Engineer: The target is a YdhG-like domain-containing protein from Anaerolineae: MTDYAVSENEQVQQFLDDLMATDIDKYEIVQQARHIMLACHPQADETIKYGGILFALDEDFGGLFVSKHHVKFDFTQGYKLDDPENLLEGSGEFRRHLKFKSEADVTEKQLRFFIEQAES

The starting nanobody, numbered sequentially along its chain, is: QVQLVETGGGLVQAGGSLRLSCAASGNISSLGVMGWFRQAPGKQRELVAAIDIFGDRDYADSVKGRFTISRDNTKGSVYLQMNSLKPEDTAVYYCAAADDFDFDYDYEYWGRGTQVTVSS

Computed backbone of the complex, before any changes:
């Protein structure tokens, strides 16, 4: 937990280093969510796209995005995910997301539960 | 900072079509959502359609099946194709955008609007 994996993608690692320098609270949220994603899917490819970290398995799965108000984990095909507690947000046809304002939100909103639903 | 400029408004007979365009300038690479709002005299501004940088879309119920939103992420442009227009579609149409791609969140950037008038 205290030692997060270094990204093999230099642009991703630069994004993380920059975030650590400018917003430590959101950096910790991003790294905890990223840790869960990589623990569940060590083969995930990380890239920078649209100002955030995009994760791909066979296809784009989702990504981590930072805004003024929160960190968001976005699921490309979130409408397909099993969501028995109605934790996912989003009004679009396909995409759903979880919003995190603190590290506790990552666990309380059950990020791992949704990440584990990914198909390889 | 982002500036938005709308074009394509005008007068059209009921049953007709119009295509609105909105061009963004400035720091457009971070725009997570772009969309169209409308406001008729004496009424509150309402969402018409929005599209995020991934291409997912959200439409007001009153325009579903008649209006189509699209965007060109590289140009920072968003378009609204309006078909089967009705007099109740008469309003000032505003282009809007935000850095976040939550369709329900506060839009940060607004155009000056373009008048659409649908005569019976």
């Amino acid at each position: 937990m205290t030692d997060y994996a270094v990204s093999e993608n230099e642009q991703v690692q630069q994004f993380l280093d920059d975030l650590m320098a400018t917003d430590i609270d959101k950096y910790e949220i991003v790294q905890q969510a990223r840790h869960i994603m990589l623990a569940c899917h060590p083969q995930a490819d990380e890239t920078i796209k649209y100002g955030g970290i995009l994760f791909a398995l066979d296809e784009d799965f989702g990504g981590l995005f930072v805004s003024k108000h929160h960190v968001k984990f976005d699921f490309t095909q979130g409408y397909k995910l099993d969501d028995p507690e109605n934790l996912l947000e989003g009004s679009g046809e396909f995409r759903r997301h979880l919003k995190f304002k603190s590290e506790a939100d990552v666990t309380e909103k059950q990020l791992r539960f949704f990440i584990e639903q990914a198909e390889s | 900072q982002v500036q938005l400029v709308e074009t394509g408004g005008g007068l059209v007979q009921a049953g007709g079509s119009l295509r609105l365009s909105c061009a963004a300038s400035g720091n457009i690479s971070s725009l997570g959502v772009m969309g169209w709002f409308r406001q008729a005299p004496g009424k509150q501004r309402e969402l018409v359609a929005a599209i995020d940088i991934f291409g997912d879309r959200d439409y007001a119920d009153s325009v579903k099946g008649r209006f189509t939103i699209s965007r060109d992420n590289t140009k920072g442009s968003v378009y609204l194709q309006m078909n089967s227009l009705k007099p109740e579609d008469t309003a000032v149409y505003y282009c809007a955008a935000a850095d976040d791609f939550d369709f329900d969140y506060d839009y940060e950037y607004w155009g000056r609007g373009t008048q659409v008038t649908v005569s019976s």

Analyst: Every structure and binding outcome here is computed, not measured.

Engineer: What does changing the nanobody's arginine 57 to tyrosine, in CDR2, do?

Analyst: It is predicted to impair binding. Arg57 only grazes the target's Ser91, Gly92 and Glu93, and the variant has no reliable placement, so contacts don't explain the loss. The starting design remains the reference, our best so far.

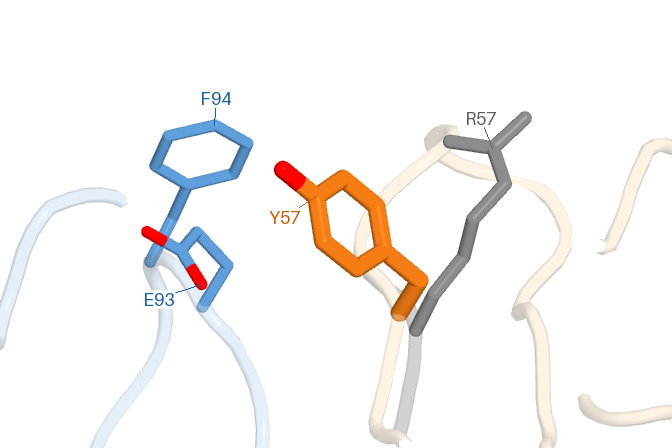
Arginine 57 to tyrosine near target Glu93 and Phe94, with the old side chain gray, the new one orange and target residues blue. In every panel, a dashed line is a polar contact in that particular model; the text counts only contacts that most of the models share.

Engineer: How about phenylalanine 54 to valine and aspartate 56 to leucine in CDR2, with aspartate 102 to tyrosine in CDR3?

Analyst: They are predicted to destabilize the complex greatly. In the reference, Phe54 rests against target Tyr50, Phe65 and Arg95, Asp56 hydrogen-bonds to the backbone of target Glu93, Phe94 and Arg95, and Asp102 forms a salt bridge with target Lys99. The variant's position is uncertain, but losing the ring or either carboxylate could be responsible.

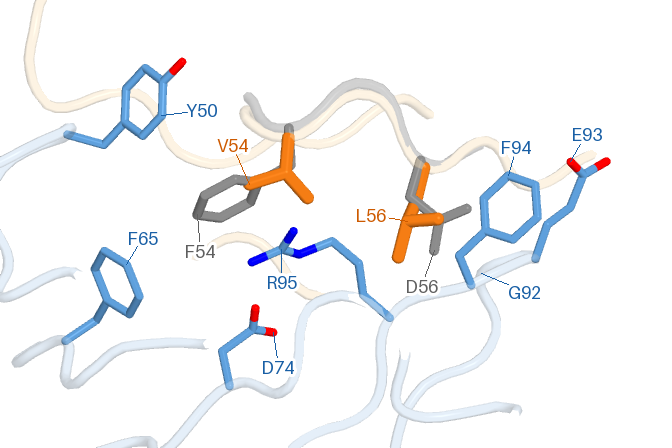
Aspartate 56 to leucine and phenylalanine 54 to valine, overlaid on the earlier pose near target Tyr50, Phe65 and Arg95.

Engineer: And arginine 57 to tyrosine together with isoleucine 53 to valine and, in CDR3, tyrosine 105 to glutamate?

Analyst: This combination is predicted to improve binding and becomes the reference. Val53 keeps the contact with target Tyr50. Tyr57 lies against target Glu93 and Phe94, making a backbone-to-backbone hydrogen bond with Glu93. Position 105 trades contact with target His69 for a salt bridge to Lys99. Elsewhere, the nanobody's Asp102 and Asp104 gain hydrogen bonds to His97 and Ser91, respectively. Since Tyr57 alone fared worse, its companions seem to matter.

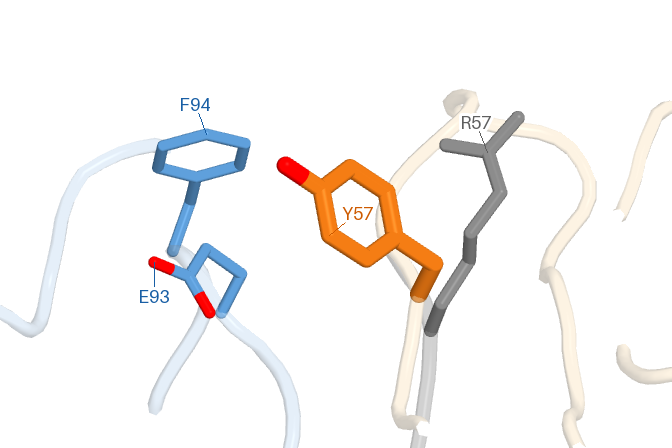
Arginine 57 to tyrosine beside target Glu93 and Phe94.

Engineer: What about phenylalanine 54 to histidine, aspartate 58 to glutamate and aspartate 102 to serine?

Analyst: Together they are predicted to impair binding severely, and no dependable pose emerges. Histidine is more polar than the ring it replaces, glutamate lengthens a side chain that hydrogen-bonds to target Ser91, and serine has no charge to offer Lys99. Any could contribute.

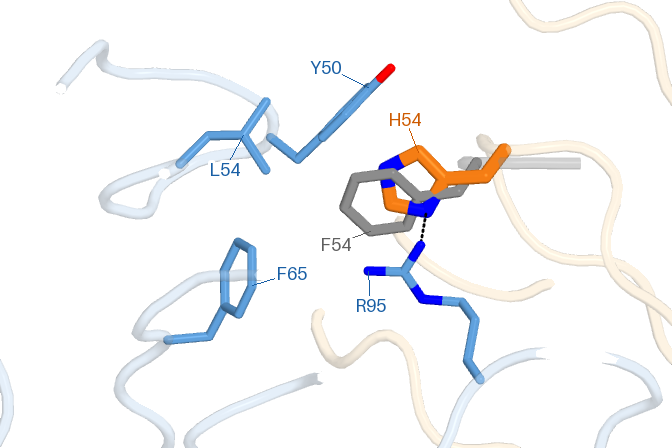
Phenylalanine 54 to histidine among target Tyr50, Leu54, Phe65 and Arg95.

Engineer: Suppose CDR3 takes aspartate 100 to isoleucine and aspartate 102 to glutamine?

Analyst: The pair is predicted to destabilize the complex sharply. The aspartates form salt bridges with target Lys72 and Lys99, respectively. The variant can't be placed with confidence, but neutral replacements plausibly suit this positive patch poorly.

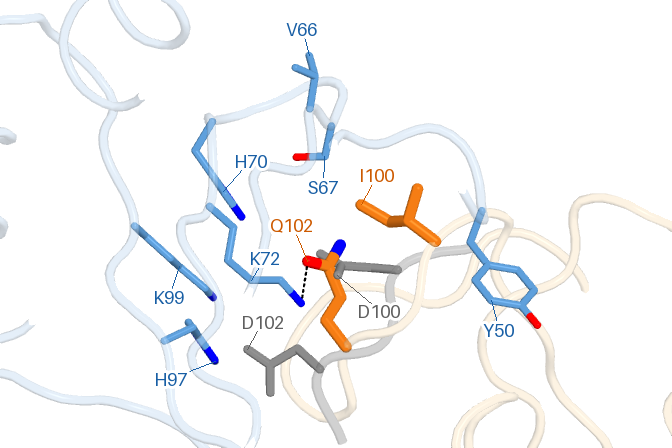
Aspartate 102 to glutamine and aspartate 100 to isoleucine near target Lys72, His97 and Lys99.

Engineer: In CDR2, what follows from aspartate 52 to asparagine, valine 53 to serine and aspartate 56 to glutamate?

Analyst: They are predicted to impair binding greatly, leaving the pose unresolved. Asp52 only brushes target Arg95, so the likelier causes are a polar serine beside target Tyr50 or extra length where Asp56 meets the target backbone.

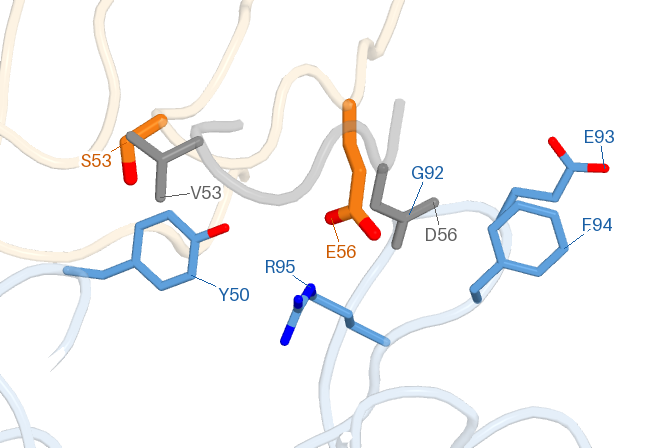
Aspartate 56 to glutamate and valine 53 to serine near target Tyr50 and Gly92 through Arg95.

Engineer: Take phenylalanine 54 to proline, aspartate 58 to glycine and, in CDR3, phenylalanine 101 to asparagine.

Analyst: That set is predicted to destabilize the complex substantially. Pro54 retains target Tyr50 but loses Phe65 and Arg95, and Gly58 lets go of Ser91. Phe101 sat against target Phe65 and Lys72, whereas Asn101 makes only glancing contacts. Removing both rings probably leaves this aromatic patch poorly covered.

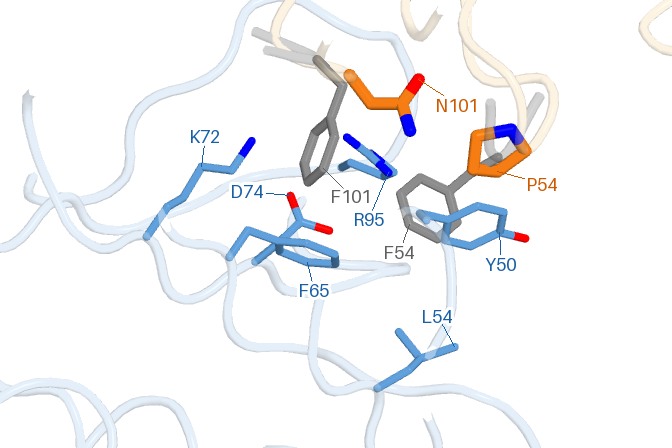
Phenylalanine 54 to proline and phenylalanine 101 to asparagine near target Tyr50, Phe65 and Lys72.

Engineer: What if phenylalanine 101 to asparagine comes with glutamate 105 to tyrosine?

Analyst: These are predicted to impair binding heavily. They remove the ring beside target Phe65 and the charge that pairs Glu105 with Lys99. Without a trustworthy pose, their shares can't be separated.

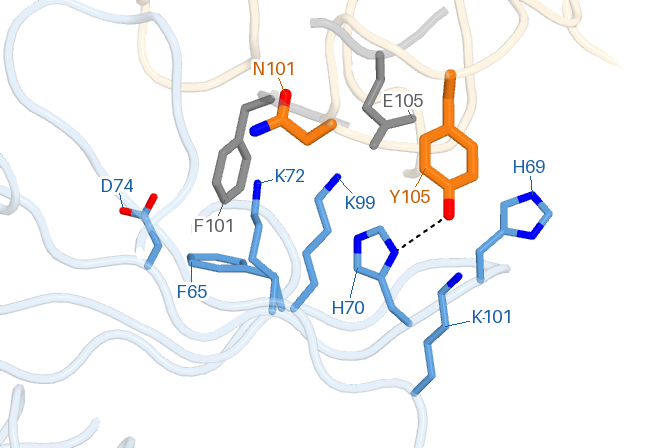
Phenylalanine 101 to asparagine and glutamate 105 to tyrosine near target Phe65, His69, Lys72 and Lys99.

Engineer: And aspartate 106 to proline alone, in CDR3?

Analyst: It is predicted to stabilize the complex, so it joins the reference. Neither residue touches the target consistently. The nanobody's Phe103 gains contact with target Ser91, while Asp58 loses its hydrogen bond there. Proline may restrict the loop to a favorable shape, though the contacts don't establish that.

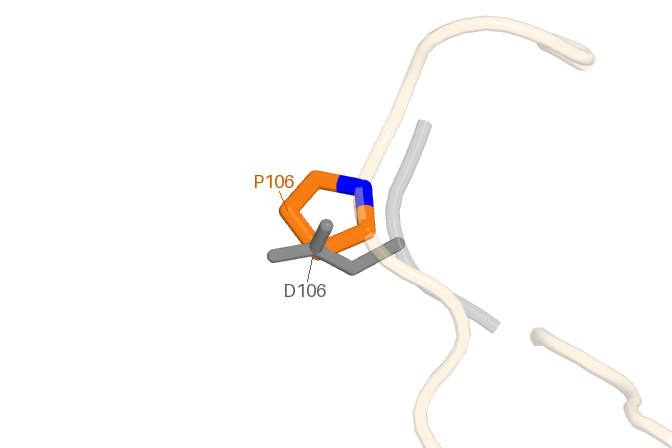
Aspartate 106 to proline, with no target residue close enough to draw.

Engineer: How do valine 53 to leucine, tyrosine 57 to arginine and glutamate 105 to tyrosine fare?

Analyst: They are predicted to destabilize the complex markedly. Leu53 still meets target Tyr50. Arg57 keeps the backbone bond to Glu93 but loses the ring's packing against Glu93 and Phe94. Tyr105 hydrogen-bonds to His69 instead of pairing with Lys99, and the nanobody's Asp56 again sits near the like-charged target Glu93. This largely undoes round 3, suggesting that the ring, the salt bridge or both matter.

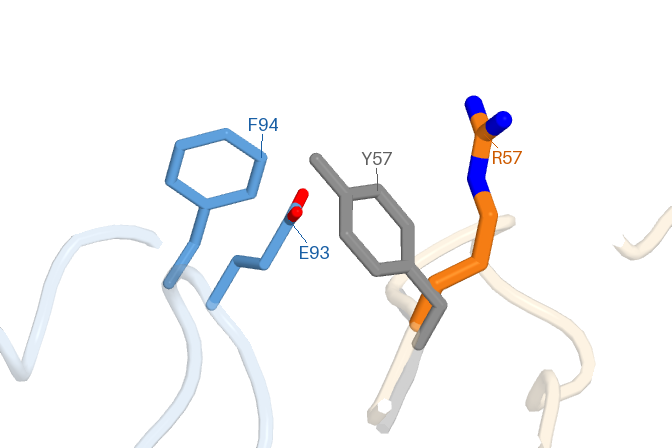
Tyrosine 57 to arginine beside target Glu93 and Phe94.

Engineer: What about aspartate 58 to lysine with phenylalanine 101 to asparagine?

Analyst: The two are predicted to improve binding, and both enter the reference. Lys58 hydrogen-bonds to target Ser91, which Asp58 now merely touched. Asn101 gives up packing against target Tyr50, Phe65 and Lys72 but makes a backbone hydrogen bond to Lys72, while the nanobody's Phe54 gains target Leu54. Neither substitution is isolated. Asn101 also appeared in rounds 7 and 8, so it seems to depend on context, perhaps on keeping Phe54 and Glu105.

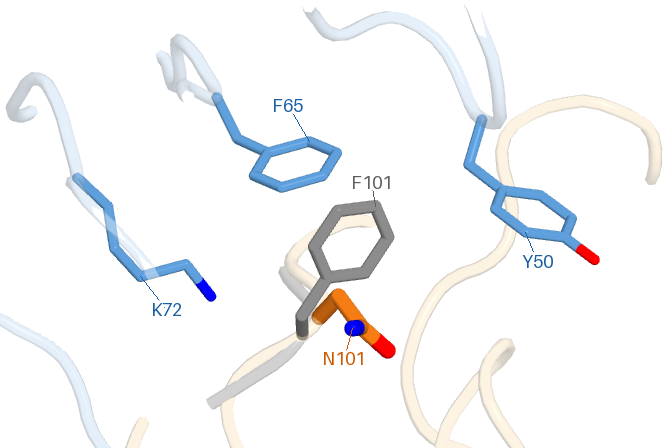
Phenylalanine 101 to asparagine near target Tyr50, Phe65 and Lys72.

Engineer: Consider tyrosine 57 to alanine, aspartate 102 to glutamate and aspartate 104 to threonine.

Analyst: They are predicted to impair binding greatly. The nanobody shifts, with Ala57 losing target Glu93 and Phe94, and Thr104 losing Ser91. Glu102 keeps its charge but hydrogen-bonds to His97 instead of pairing with Lys99. Asp56 also loses its bond to the Glu93 backbone. New contacts with target Lys68, His70 and Asp74 apparently don't compensate.

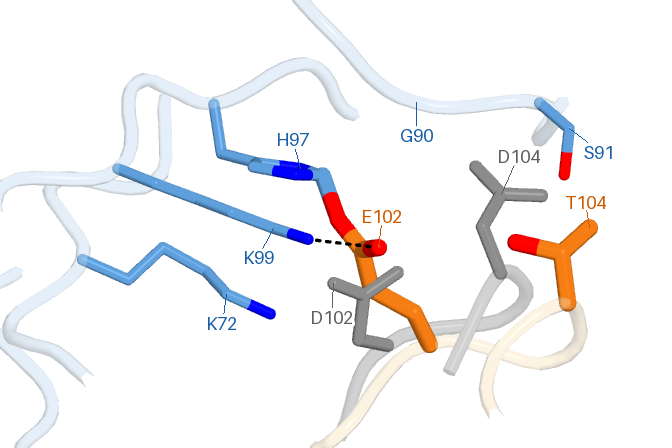
Aspartate 102 to glutamate and aspartate 104 to threonine near target Ser91, His97 and Lys99.

Engineer: And aspartate 56 to glutamate with lysine 58 to leucine?

Analyst: This pairing is predicted to destabilize the complex considerably. Glu56 preserves the hydrogen bonds to the target backbone, but neighboring Tyr57 loses its hold on target Glu93. Leu58 touches Ser91 without hydrogen-bonding. The longer acid may displace CDR2, or the missing polar group at 58 may be the cost.

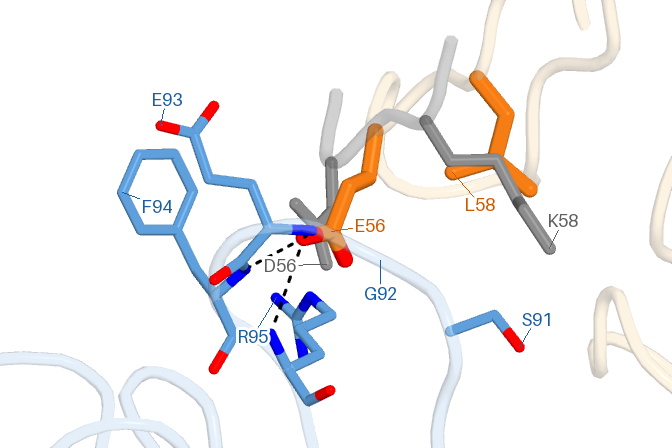
Aspartate 56 to glutamate and lysine 58 to leucine along target Ser91 through Arg95.

Engineer: What comes of phenylalanine 54 to tryptophan, aspartate 56 to serine and lysine 58 to histidine?

Analyst: They are predicted to impair binding severely, with no credible pose. Tryptophan may crowd the site Phe54 fills, serine lacks the carboxylate that engages the target backbone, and histidine may miss target Ser91.

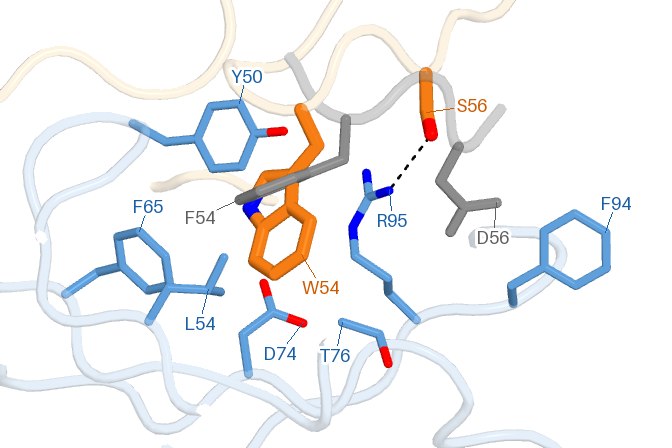
Phenylalanine 54 to tryptophan and aspartate 56 to serine near target Tyr50, Leu54, Phe65 and Arg95.

Engineer: How about tyrosine 57 to phenylalanine and aspartate 104 to leucine?

Analyst: These are predicted to destabilize the complex greatly. Phe57 keeps the contacts with target Glu93 and Phe94. Leu104 touches Ser91 but cannot replace the aspartate's hydrogen bond, and Lys58 loses its own bond to that serine. Position 104 is the likelier cause, although the tyrosine hydroxyl could matter.

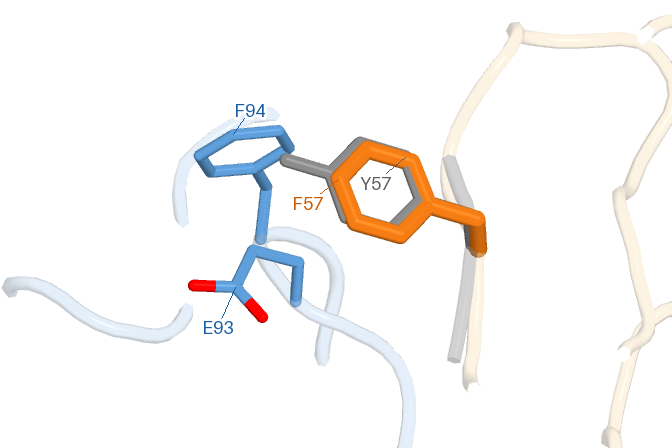
Tyrosine 57 to phenylalanine beside target Glu93 and Phe94.

Engineer: What does aspartate 102 to glutamine do by itself?

Analyst: It is predicted to impair binding. Gln102 touches and hydrogen-bonds to target His97, but the salt bridge with Lys99 disappears. That ion pair seems worth more than the neutral contact, consistent with the other replacements here.

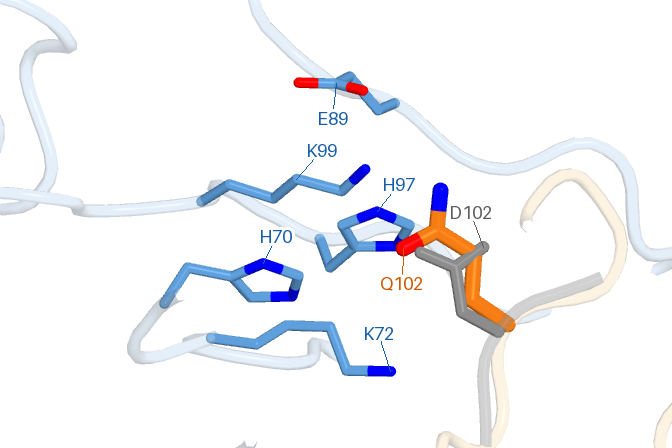
Aspartate 102 to glutamine near target His97 and Lys99.

Engineer: And aspartate 56 to asparagine alone?

Analyst: It is predicted to destabilize the complex drastically, leaving no reliable pose. Asparagine is nearly the same size, but it is uncharged and swaps an accepting oxygen for a donor. The backbone of target Glu93, Phe94 and Arg95 probably favors a carboxylate to accept its hydrogen bonds.

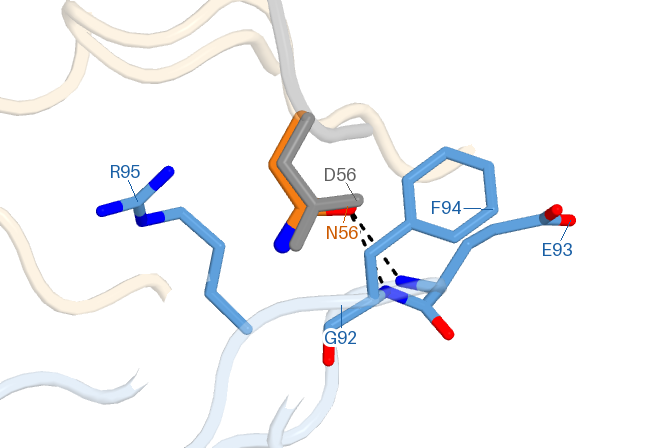
Aspartate 56 to asparagine beside target Gly92 through Arg95.

Engineer: Which design comes out best overall?

Analyst: The reference from round 11, carrying Val53, Tyr57, Lys58, Asn101, Glu105 and Pro106. It is predicted to improve binding greatly over the start, with a confidently modelled interface.

Its sequence is: QVQLVETGGGLVQAGGSLRLSCAASGNISSLGVMGWFRQAPGKQRELVAAIDVFGDYKYADSVKGRFTISRDNTKGSVYLQMNSLKPEDTAVYYCAAADDNDFDEPYEYWGRGTQVTVSS

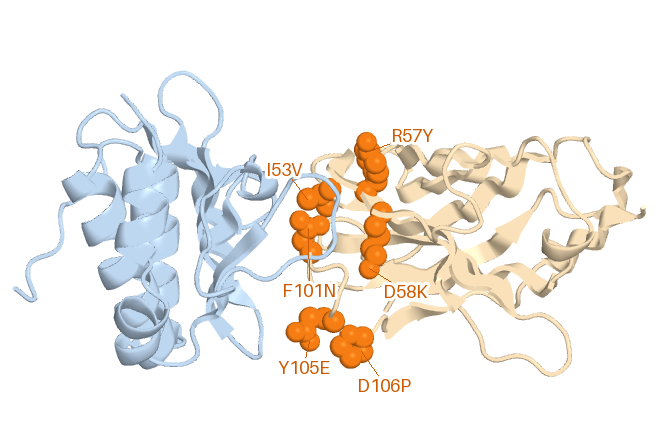
The final complex, with the target pale blue, the nanobody pale orange and side chains that differ from the start as orange spheres.

Engineer: What does this target want from a binder?

Analyst: In CDR2, the predictions favor aspartate at 56, against the target backbone from Glu93 to Arg95. They favor phenylalanine at 54 among target Tyr50, Leu54, Phe65 and Arg95, with a small hydrophobic residue at 53, though both were only varied in combinations. Tyrosine at 57 suits target Glu93 and Phe94 when accompanied by the other round 3 substitutions.

They also favor acids facing target Lys99, namely the nanobody's Asp102 and Glu105, and hydrogen-bonding partners for target Ser91, namely Lys58 and Asp104. Asn101 can serve beside target Lys72 in this setting, and Pro106 helps without direct contact.

The predictions argue most directly against neutralizing Asp56 or Asp102. With less certainty, they also advise avoiding longer acids at those positions, replacements for Phe54, and hydrophobic side chains at 58 or 104.